# A nanobody against a tail assembly chaperone

The surface this nanobody covers on its target, a tail assembly chaperone, consists mainly of a strand near the N-terminus and a helix bearing both glutamates and hydrophobic side chains. All structures and binding outcomes here come from computation, and none from experiment.

Target sequence: MDILVGIKGNTFKMVFNLKVFRTLGKVWNLPSLPEVMERVSLIENIESGSFEVYEVLYDLIFQAIDCCPGNQIKISKEEIENLEISELMELAQGMTEGITASFPDSKTEEDTEKKITAPEN

Starting binder: QLQLVESGGGLVQAGGSLRLSCTASGRPLKMGWFRQGPGKEREFVALIISIDGSTYYADSVKGRFTISRDNAKNTLYLQMNSLKSEDTAVYYCAASRMLSTYLENFYYWGKGTRVTVSS

Here is the predicted structure of the unmutated complex.
């Protein structure tokens, strides 16, 4: 299933494949998929308010969109950095779900321990 | 930021009809309705995907409820017909800017509108 996101009135398709993670490895100077995935997992802690978590999230959003060949409009890193915190939190949750689905034989129970249910208003 | 405002709740007799509305402040990719009856967990009612108009319904409401939206007004509707006492609940509008793997997961929630079905 394609993962879609609306950003500033445009619809973008995201992918979570080896091209994305290898490119992140280059950006972060990390030589292996396990090291990249450990850094990516920081997005599960977005509620901490850590600036490092936001930087990981920005890079992941950008590469998930940019590596996808089906997008008709380009998005800039600056546009991603200007997203509201509520948008970033939604993206973090949805991307965690999409990454988990990309590795269906992995240990999903540990990866889903946080914020599985919708928040109560 | 995406905000949701429900309206249209009220008291209705069993067998009657009611239409709920939800106005969104943004352009979500999916919207839906959930409900929570007294002493019960919140449950899925219906959802609609904005891109292709696809709709999905809980079995308990199929054939009686119709979800729709008006793109020009950015408004979601739930037409509820043949209402039963078990439909009594607070109805919540929900929305997301993402279509992810878990179709029934929503990030934004309204405050709810109460529907009471009297016998």
């Amino acid at each position: 299933m394609d993962i879609l996101v609306g950003i500033k009135g445009n619809t973008f398709k995201m992918v979570f494949n080896l091209k994305v993670f290898r490119t992140l490895g280059k950006v972060w100077n990390l030589p292996s998929l396990p090291e990249v995935m450990e850094r990516v997992s920081l997005i599960e802690n977005i509620e901490s308010g850590s600036f490092e978590v936001y930087e990981v999230l920005y890079d992941l959003i950008f590469q998930a969109i940019d590596c996808c060949p089906g997008n008709q409009i380009k998005i800039s890193k600056e546009e991603i950095e200007n997203l509201e915190i509520s948008e970033l939190m939604e993206l973090a949750q949805g991307m965690t779900e999409g990454i988990t689905a990309s590795f269906p034989d992995s240990k999903t129970e540990e990866d889903t321990e946080k914020k599985i249910t919708a928040p109560e208003n | 930021q995406l905000q949701l405002v429900e309206s249209g709740g009220g008291l209705v007799q069993a067998g009657g009809s009611l239409r709920l509305s939800c106005t969104a402040s943004g352009r979500p990719l999916k919207m839906g309705w959930f409900r929570q009856g007294p002493g019960k967990e919140r449950e899925f009612v219906a959802l609609i995907i904005s891109i292709d108009g696809s709709t999905y319904y809980a079995d308990s409401v199929k054939g009686r409820f119709t979800i729709s939206r008006d793109n020009a007004k950015n408004t979601l509707y739930l037409q509820m017909n043949s209402l039963k006492s078990e439909d009594t609940a607070v109805y919540y509008c929900a929305a997301s800017r993402m279509l992810s793997t878990y179709l029934e997961n929503f990030y934004y929630w309204g405050k709810g509108t109460r529907v009471t079905v009297s016998s």

Numbering is sequential along each chain and follows no antibody scheme. At the start, binder L29 and L99 lie against the target strand, R97 and M98 bridge strand and helix, and S100, Y102, N105, Y107 and Y108 face the helix. Each step modifies the best design so far.

## Step 1: Y102R and Y108L

Y102R with Y108L is predicted to weaken binding greatly. The binder tyrosines rest on target E97 and E90, respectively, and Y108 also hydrogen-bonds to E90. The variant cannot be placed reliably, and neither substitution can be blamed alone. Both are dropped.

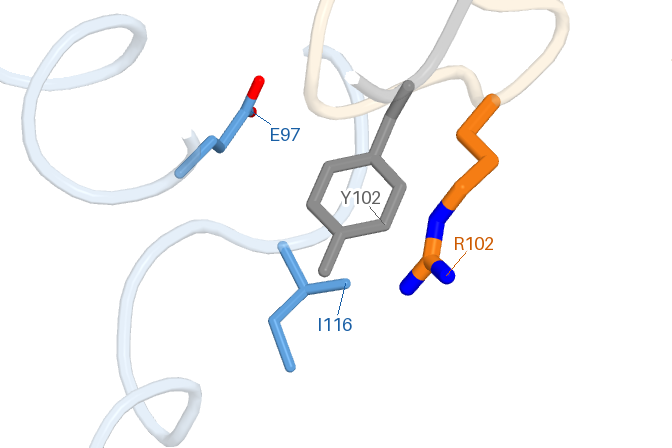
Y102R overlaid on the earlier pose, with the old side chain gray, the new one orange, and target E97 and I116 blue. Dashes in these pictures mark polar contacts in a single prediction; some don't hold up in repeat predictions, and the text doesn't count them.

## Step 2: L29T and Y107H

L29T and Y107H make the binder's modelled binding far worse. Binder L29 touches target L4 and V5, while Y107 covers target M89 and E90. Both replacements are smaller and more polar, which may undermine this packing, but no dependable pose emerges. The starting design stays.

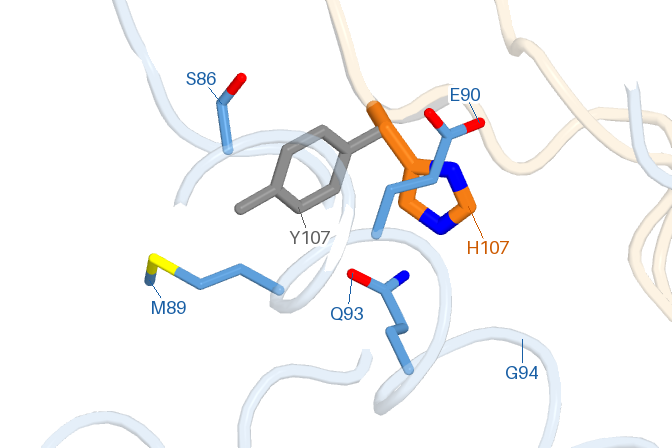
Y107H overlaid on the earlier pose, near target M89, E90 and Q93.

## Step 3: R97G

Should R97G be adopted, the target is expected to be held much more weakly. Binder R97 pairs its backbone with target G6, forms a salt bridge with E87 and contacts E90. Glycine removes the side chain and may loosen the backbone, though the variant's placement is uncertain. R97 is retained.

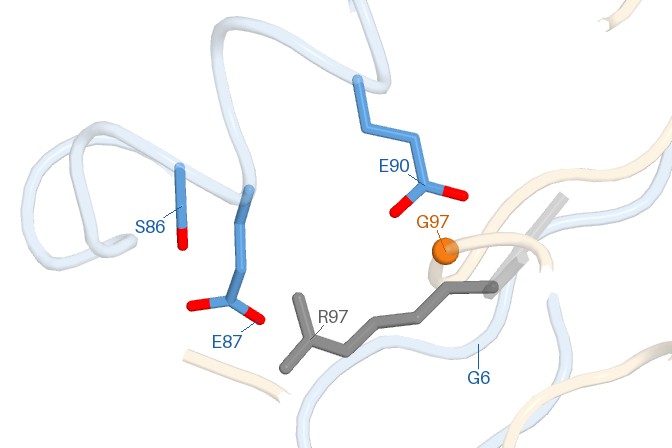
R97G overlaid on the earlier pose, near target G6, E87 and E90.

## Step 4: L99R

With L99R, binding is expected to fall sharply. Binder L99 meets target L4 through both packing and a backbone hydrogen bond. A charge probably suits this hydrophobic neighbour poorly, although there is no trustworthy pose to inspect. Leucine stays.

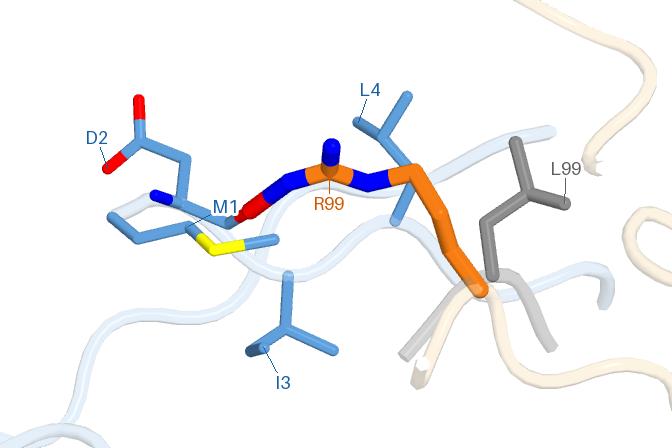
L99R beside target M1, D2, I3 and L4.

## Step 5: S100T

Per the model, S100T probably boosts affinity by a large margin. Threonine keeps the hydrogen bond to target E97 and adds packing against G94 and E97, plausibly through its extra methyl group. Elsewhere, binder R97 loses its salt bridge to target E87, and binder T101 leaves target A101. S100T is carried forward.

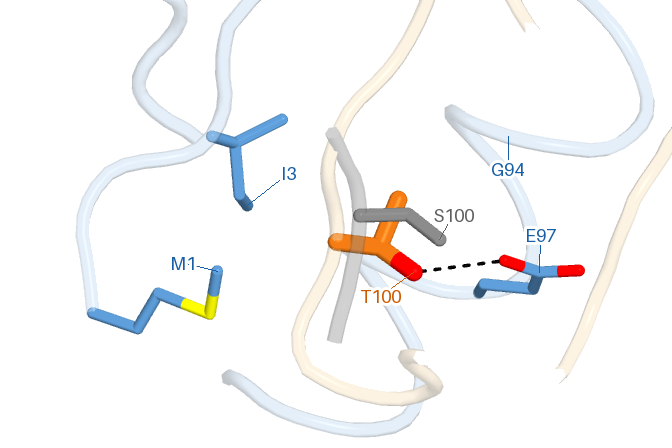
S100T among target M1, I3, G94 and E97.

## Step 6: Y107F

Y107F strengthens predicted binding. Either ring lies on target M89 and E90, so the contacts do not explain the gain. Phenylalanine may avoid the cost of partly burying a hydroxyl. It joins T100 in the best design so far.

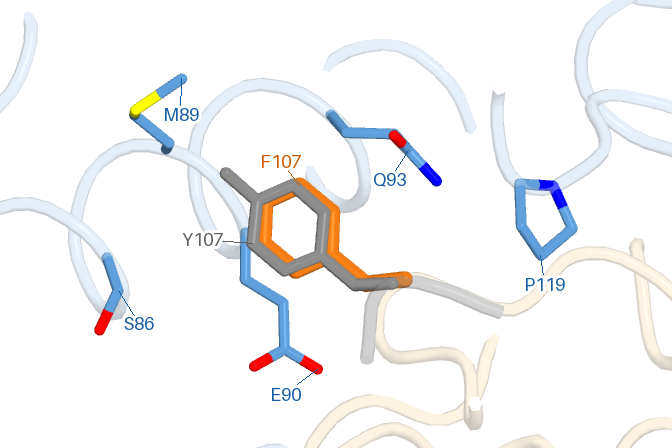
Y107F beside target M89, E90 and Q93.

## Step 7: N105Y

N105Y makes the nanobody a worse binder in the model. Asparagine touches and hydrogen-bonds to target E97, whereas tyrosine bonds to Q93 and rests against Q93 and P119. Binder T100 also loses target G94. These losses seem to outweigh the contacts gained here and elsewhere, and N105 stays.

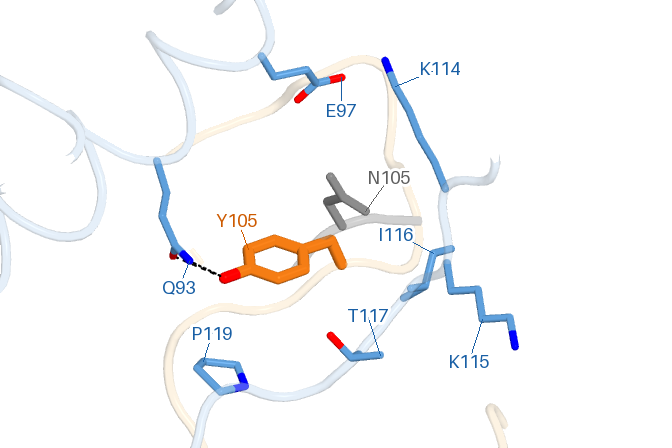
N105Y near target Q93, E97 and P119.

## Step 8: F107N

If F107N is adopted, the predicted hold on the target becomes far weaker. Asparagine keeps contact with target E90 and hydrogen-bonds to Q93, but loses M89. A polar bond appears to be a poor exchange for hydrophobic packing, so F107 remains.

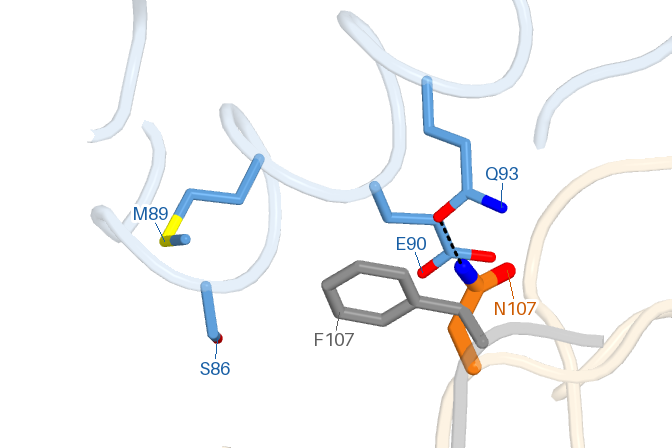
F107N beside target M89, E90 and Q93.

## Step 9: Y102N

With Y102N, binding is expected to stay about level with the best design so far. Tyrosine leans on target E97, which asparagine only grazes. The ring may contribute little, or a new hydrogen bond from binder Y108 to the target S86 backbone may compensate. The substitution is not kept.

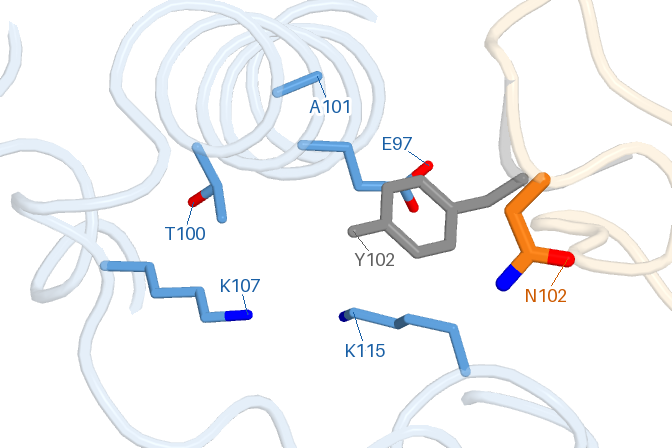
Y102N near target E97, T100 and A101.

## Step 10: Y102N and F107K

The model suggests that Y102N with F107K lowers affinity greatly. Binder N102 again hardly reaches target E97, and the lysine touches target E90 but not M89. Since Y102N alone is about neutral, F107K is the likely cause. Neither is carried forward.

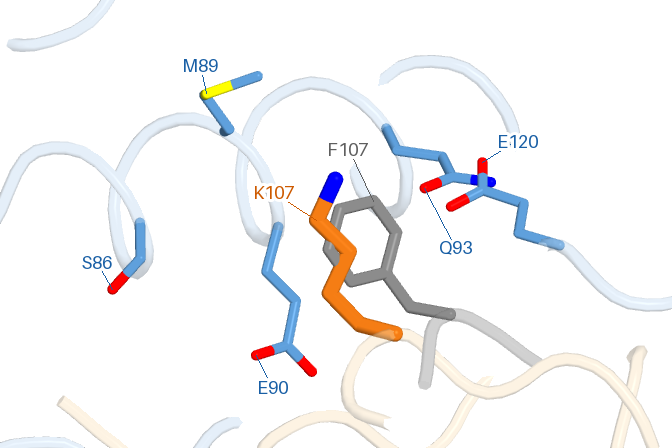
F107K beside target M89, E90 and Q93.

## Step 11: F107R

F107R is computed to weaken binding severely. Arginine retains target E90 and loses M89, as asparagine and lysine do. The shared loss points to a need for hydrophobic contact here, even beside a glutamate. F107 stays.

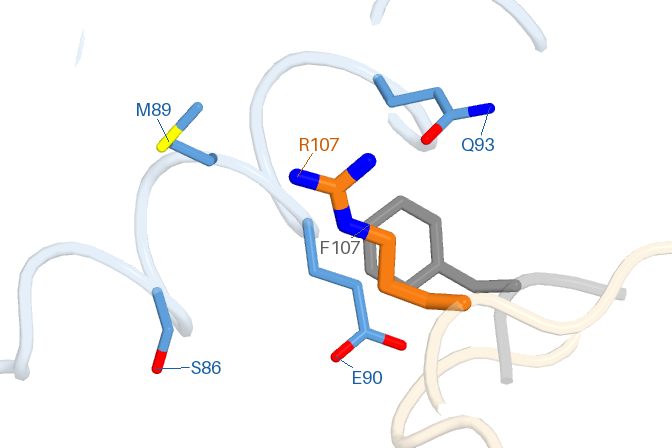
F107R beside target S86, M89, E90 and Q93.

## Step 12: M98I and Y102E

M98I and Y102E together make predicted binding far worse. Binder M98 nestles among target V5, E90, L91 and G94; isoleucine misses G94, and binder T100 loses its helix packing. The new glutamate scarcely contacts target E97 and may be repelled by it. Either substitution could be responsible, and both are dropped.

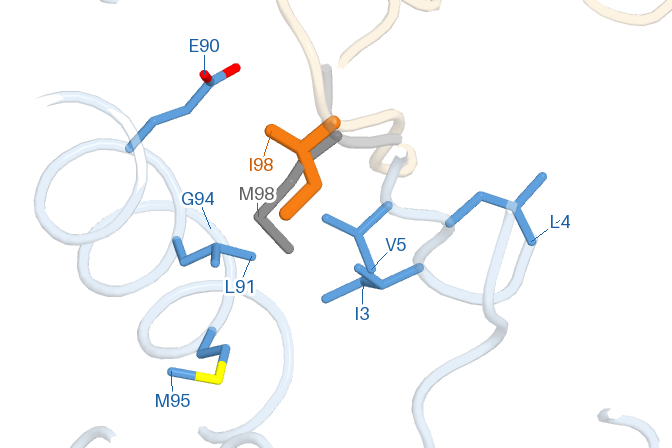
M98I among target V5, E90, L91 and G94.

## Step 13: R97Y and Y102S

Should R97Y and Y102S be adopted, the target is predicted to be held more tightly. Binder Y97 preserves the backbone hydrogen bonds to target G6 and E90, trading arginine's salt bridge, by now with E90, for packing on E87.

Binder S102 replaces ring packing with side-chain and backbone hydrogen bonds to target E97. Binder T101 also bonds to that glutamate, while N105 lets go of it. This step cannot divide the credit, and both substitutions are carried forward.

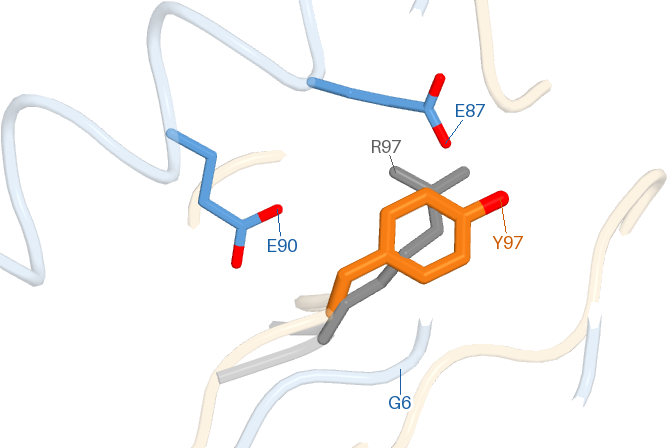
R97Y beside target G6, E87 and E90.

## Step 14: S96R

With S96R, binding is expected to decrease. Serine only brushes target E90, whereas arginine forms salt bridges with E90 and E97. However, binder T101 and S102 each lose a hydrogen bond to target E97, suggesting that arginine disrupts a better arrangement. S96 stays.

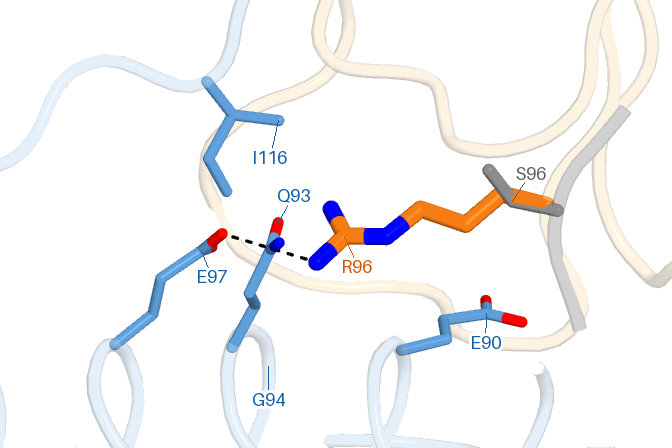
S96R near target E90, Q93 and E97.

## Step 15: L29W

Per the model, L29W probably lowers affinity steeply. Binder L29 now fits against target L4, V5 and G6. Tryptophan may be too bulky there, though the variant gives no reliable pose to confirm this. It is set aside.

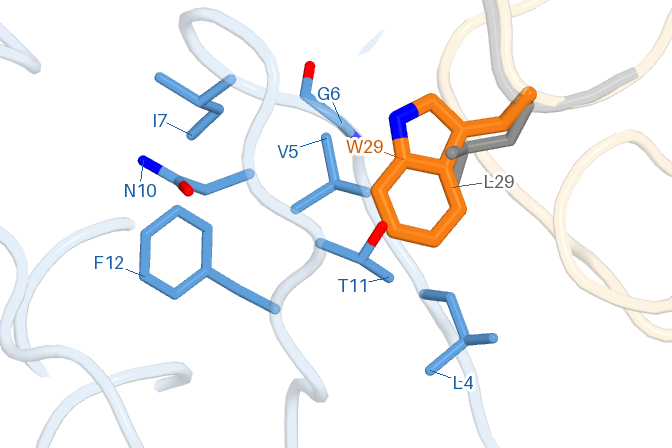
L29W overlaid on the earlier pose, near target L4, V5 and G6.

## Step 16: Y97R

Y97R weakens modelled binding. Arginine keeps the backbone bonds and the packing on target E87, and even adds a salt bridge to it, while binder Q1 and Y108 lose contacts with target S86. With S102 unchanged, this reversal shows that tyrosine itself is favored, perhaps because a rigid ring is easier to hold in place. Y97 remains.

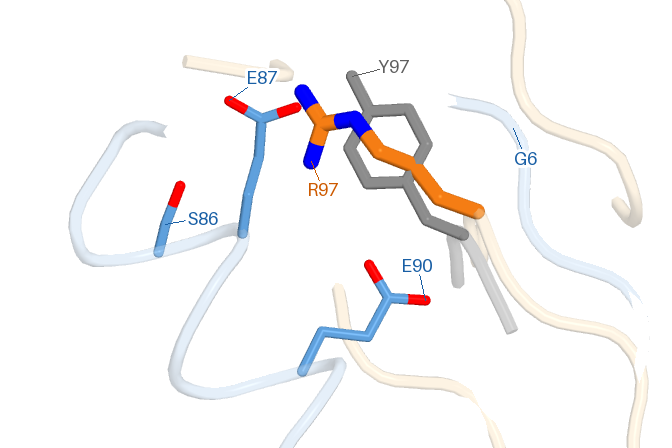
Y97R beside target G6, S86, E87 and E90.

## Step 17: S96K and M98V

S96K with M98V makes computed binding far worse. Lysine gains a salt bridge to target E90, valine loses target G94, and binder T101 and S102 lose their hydrogen bonds to target E97. These changes echo steps 12 and 14, but their effects cannot be separated. Neither substitution is kept.

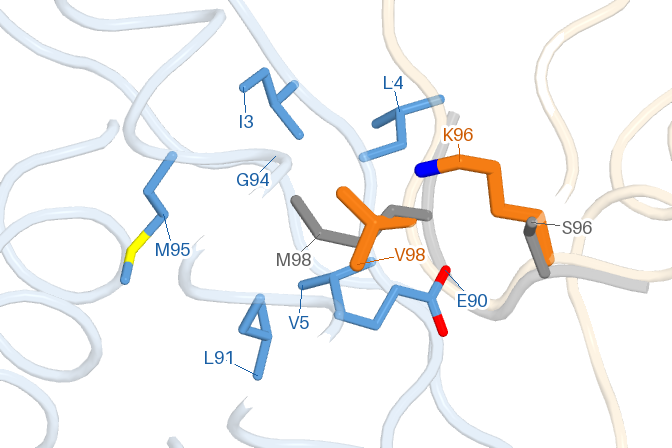
M98V and S96K with target V5, E90, L91 and G94.

## Step 18: L29N

If L29N is adopted, a much weaker hold on the target is predicted. Leucine's packing on target L4, V5 and G6 gives way to glancing contact with V5, G6 and T11. A small polar amide probably cannot cover this hydrophobic stretch, and L29 stays.

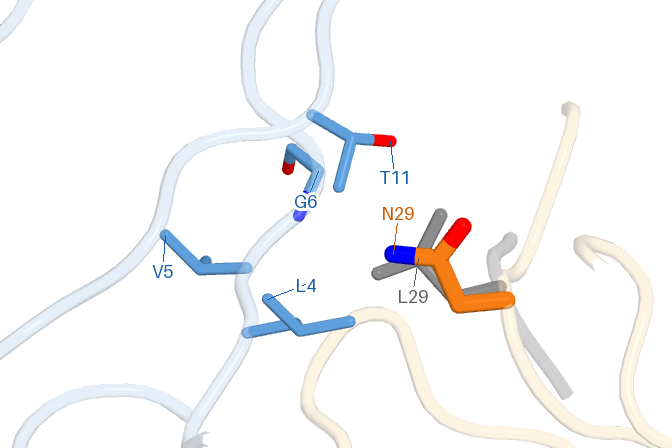
L29N beside target L4, V5, G6 and T11.

## What this target wants from a binder

The best design overall carries R97Y, S100T, Y102S and Y107F. It has a confidently modelled interface and is predicted to bind far better than the start.

Final binder: QLQLVESGGGLVQAGGSLRLSCTASGRPLKMGWFRQGPGKEREFVALIISIDGSTYYADSVKGRFTISRDNAKNTLYLQMNSLKSEDTAVYYCAASYMLTTSLENFFYWGKGTRVTVSS

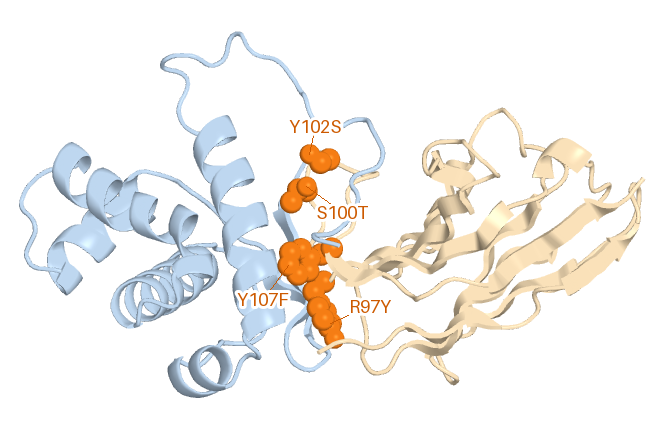
The final complex, with the target pale blue, the binder pale orange, and side chains that differ from the start as orange spheres.

Along the target strand, the predictions favor leucines at binder positions 29 and 99, with backbone pairing from positions 97 and 99 to target G6 and L4. Tyrosine is preferred to arginine at binder position 97. Binder M98 spans strand and helix and reaches target G94, which the branched replacements miss, although these appear only in paired substitutions.

Along the helix, the predictions favor binder F107 against target M89, and threonine at binder position 100 to both touch and hydrogen-bond to target E97. Binder position 102 can do without its ring, and serine there joins T101 in bonding to the same glutamate.

They disfavor bulky or polar residues at binder position 29, glycine at 97, arginine at 99, tyrosine at 105, and polar or charged residues at 107. Despite the helix's glutamates, every variant that introduces arginine or lysine is predicted to bind worse, even when a salt bridge forms. The modelled surface rewards well-fitted hydrophobic packing and small hydroxyl-bearing side chains over added positive charge.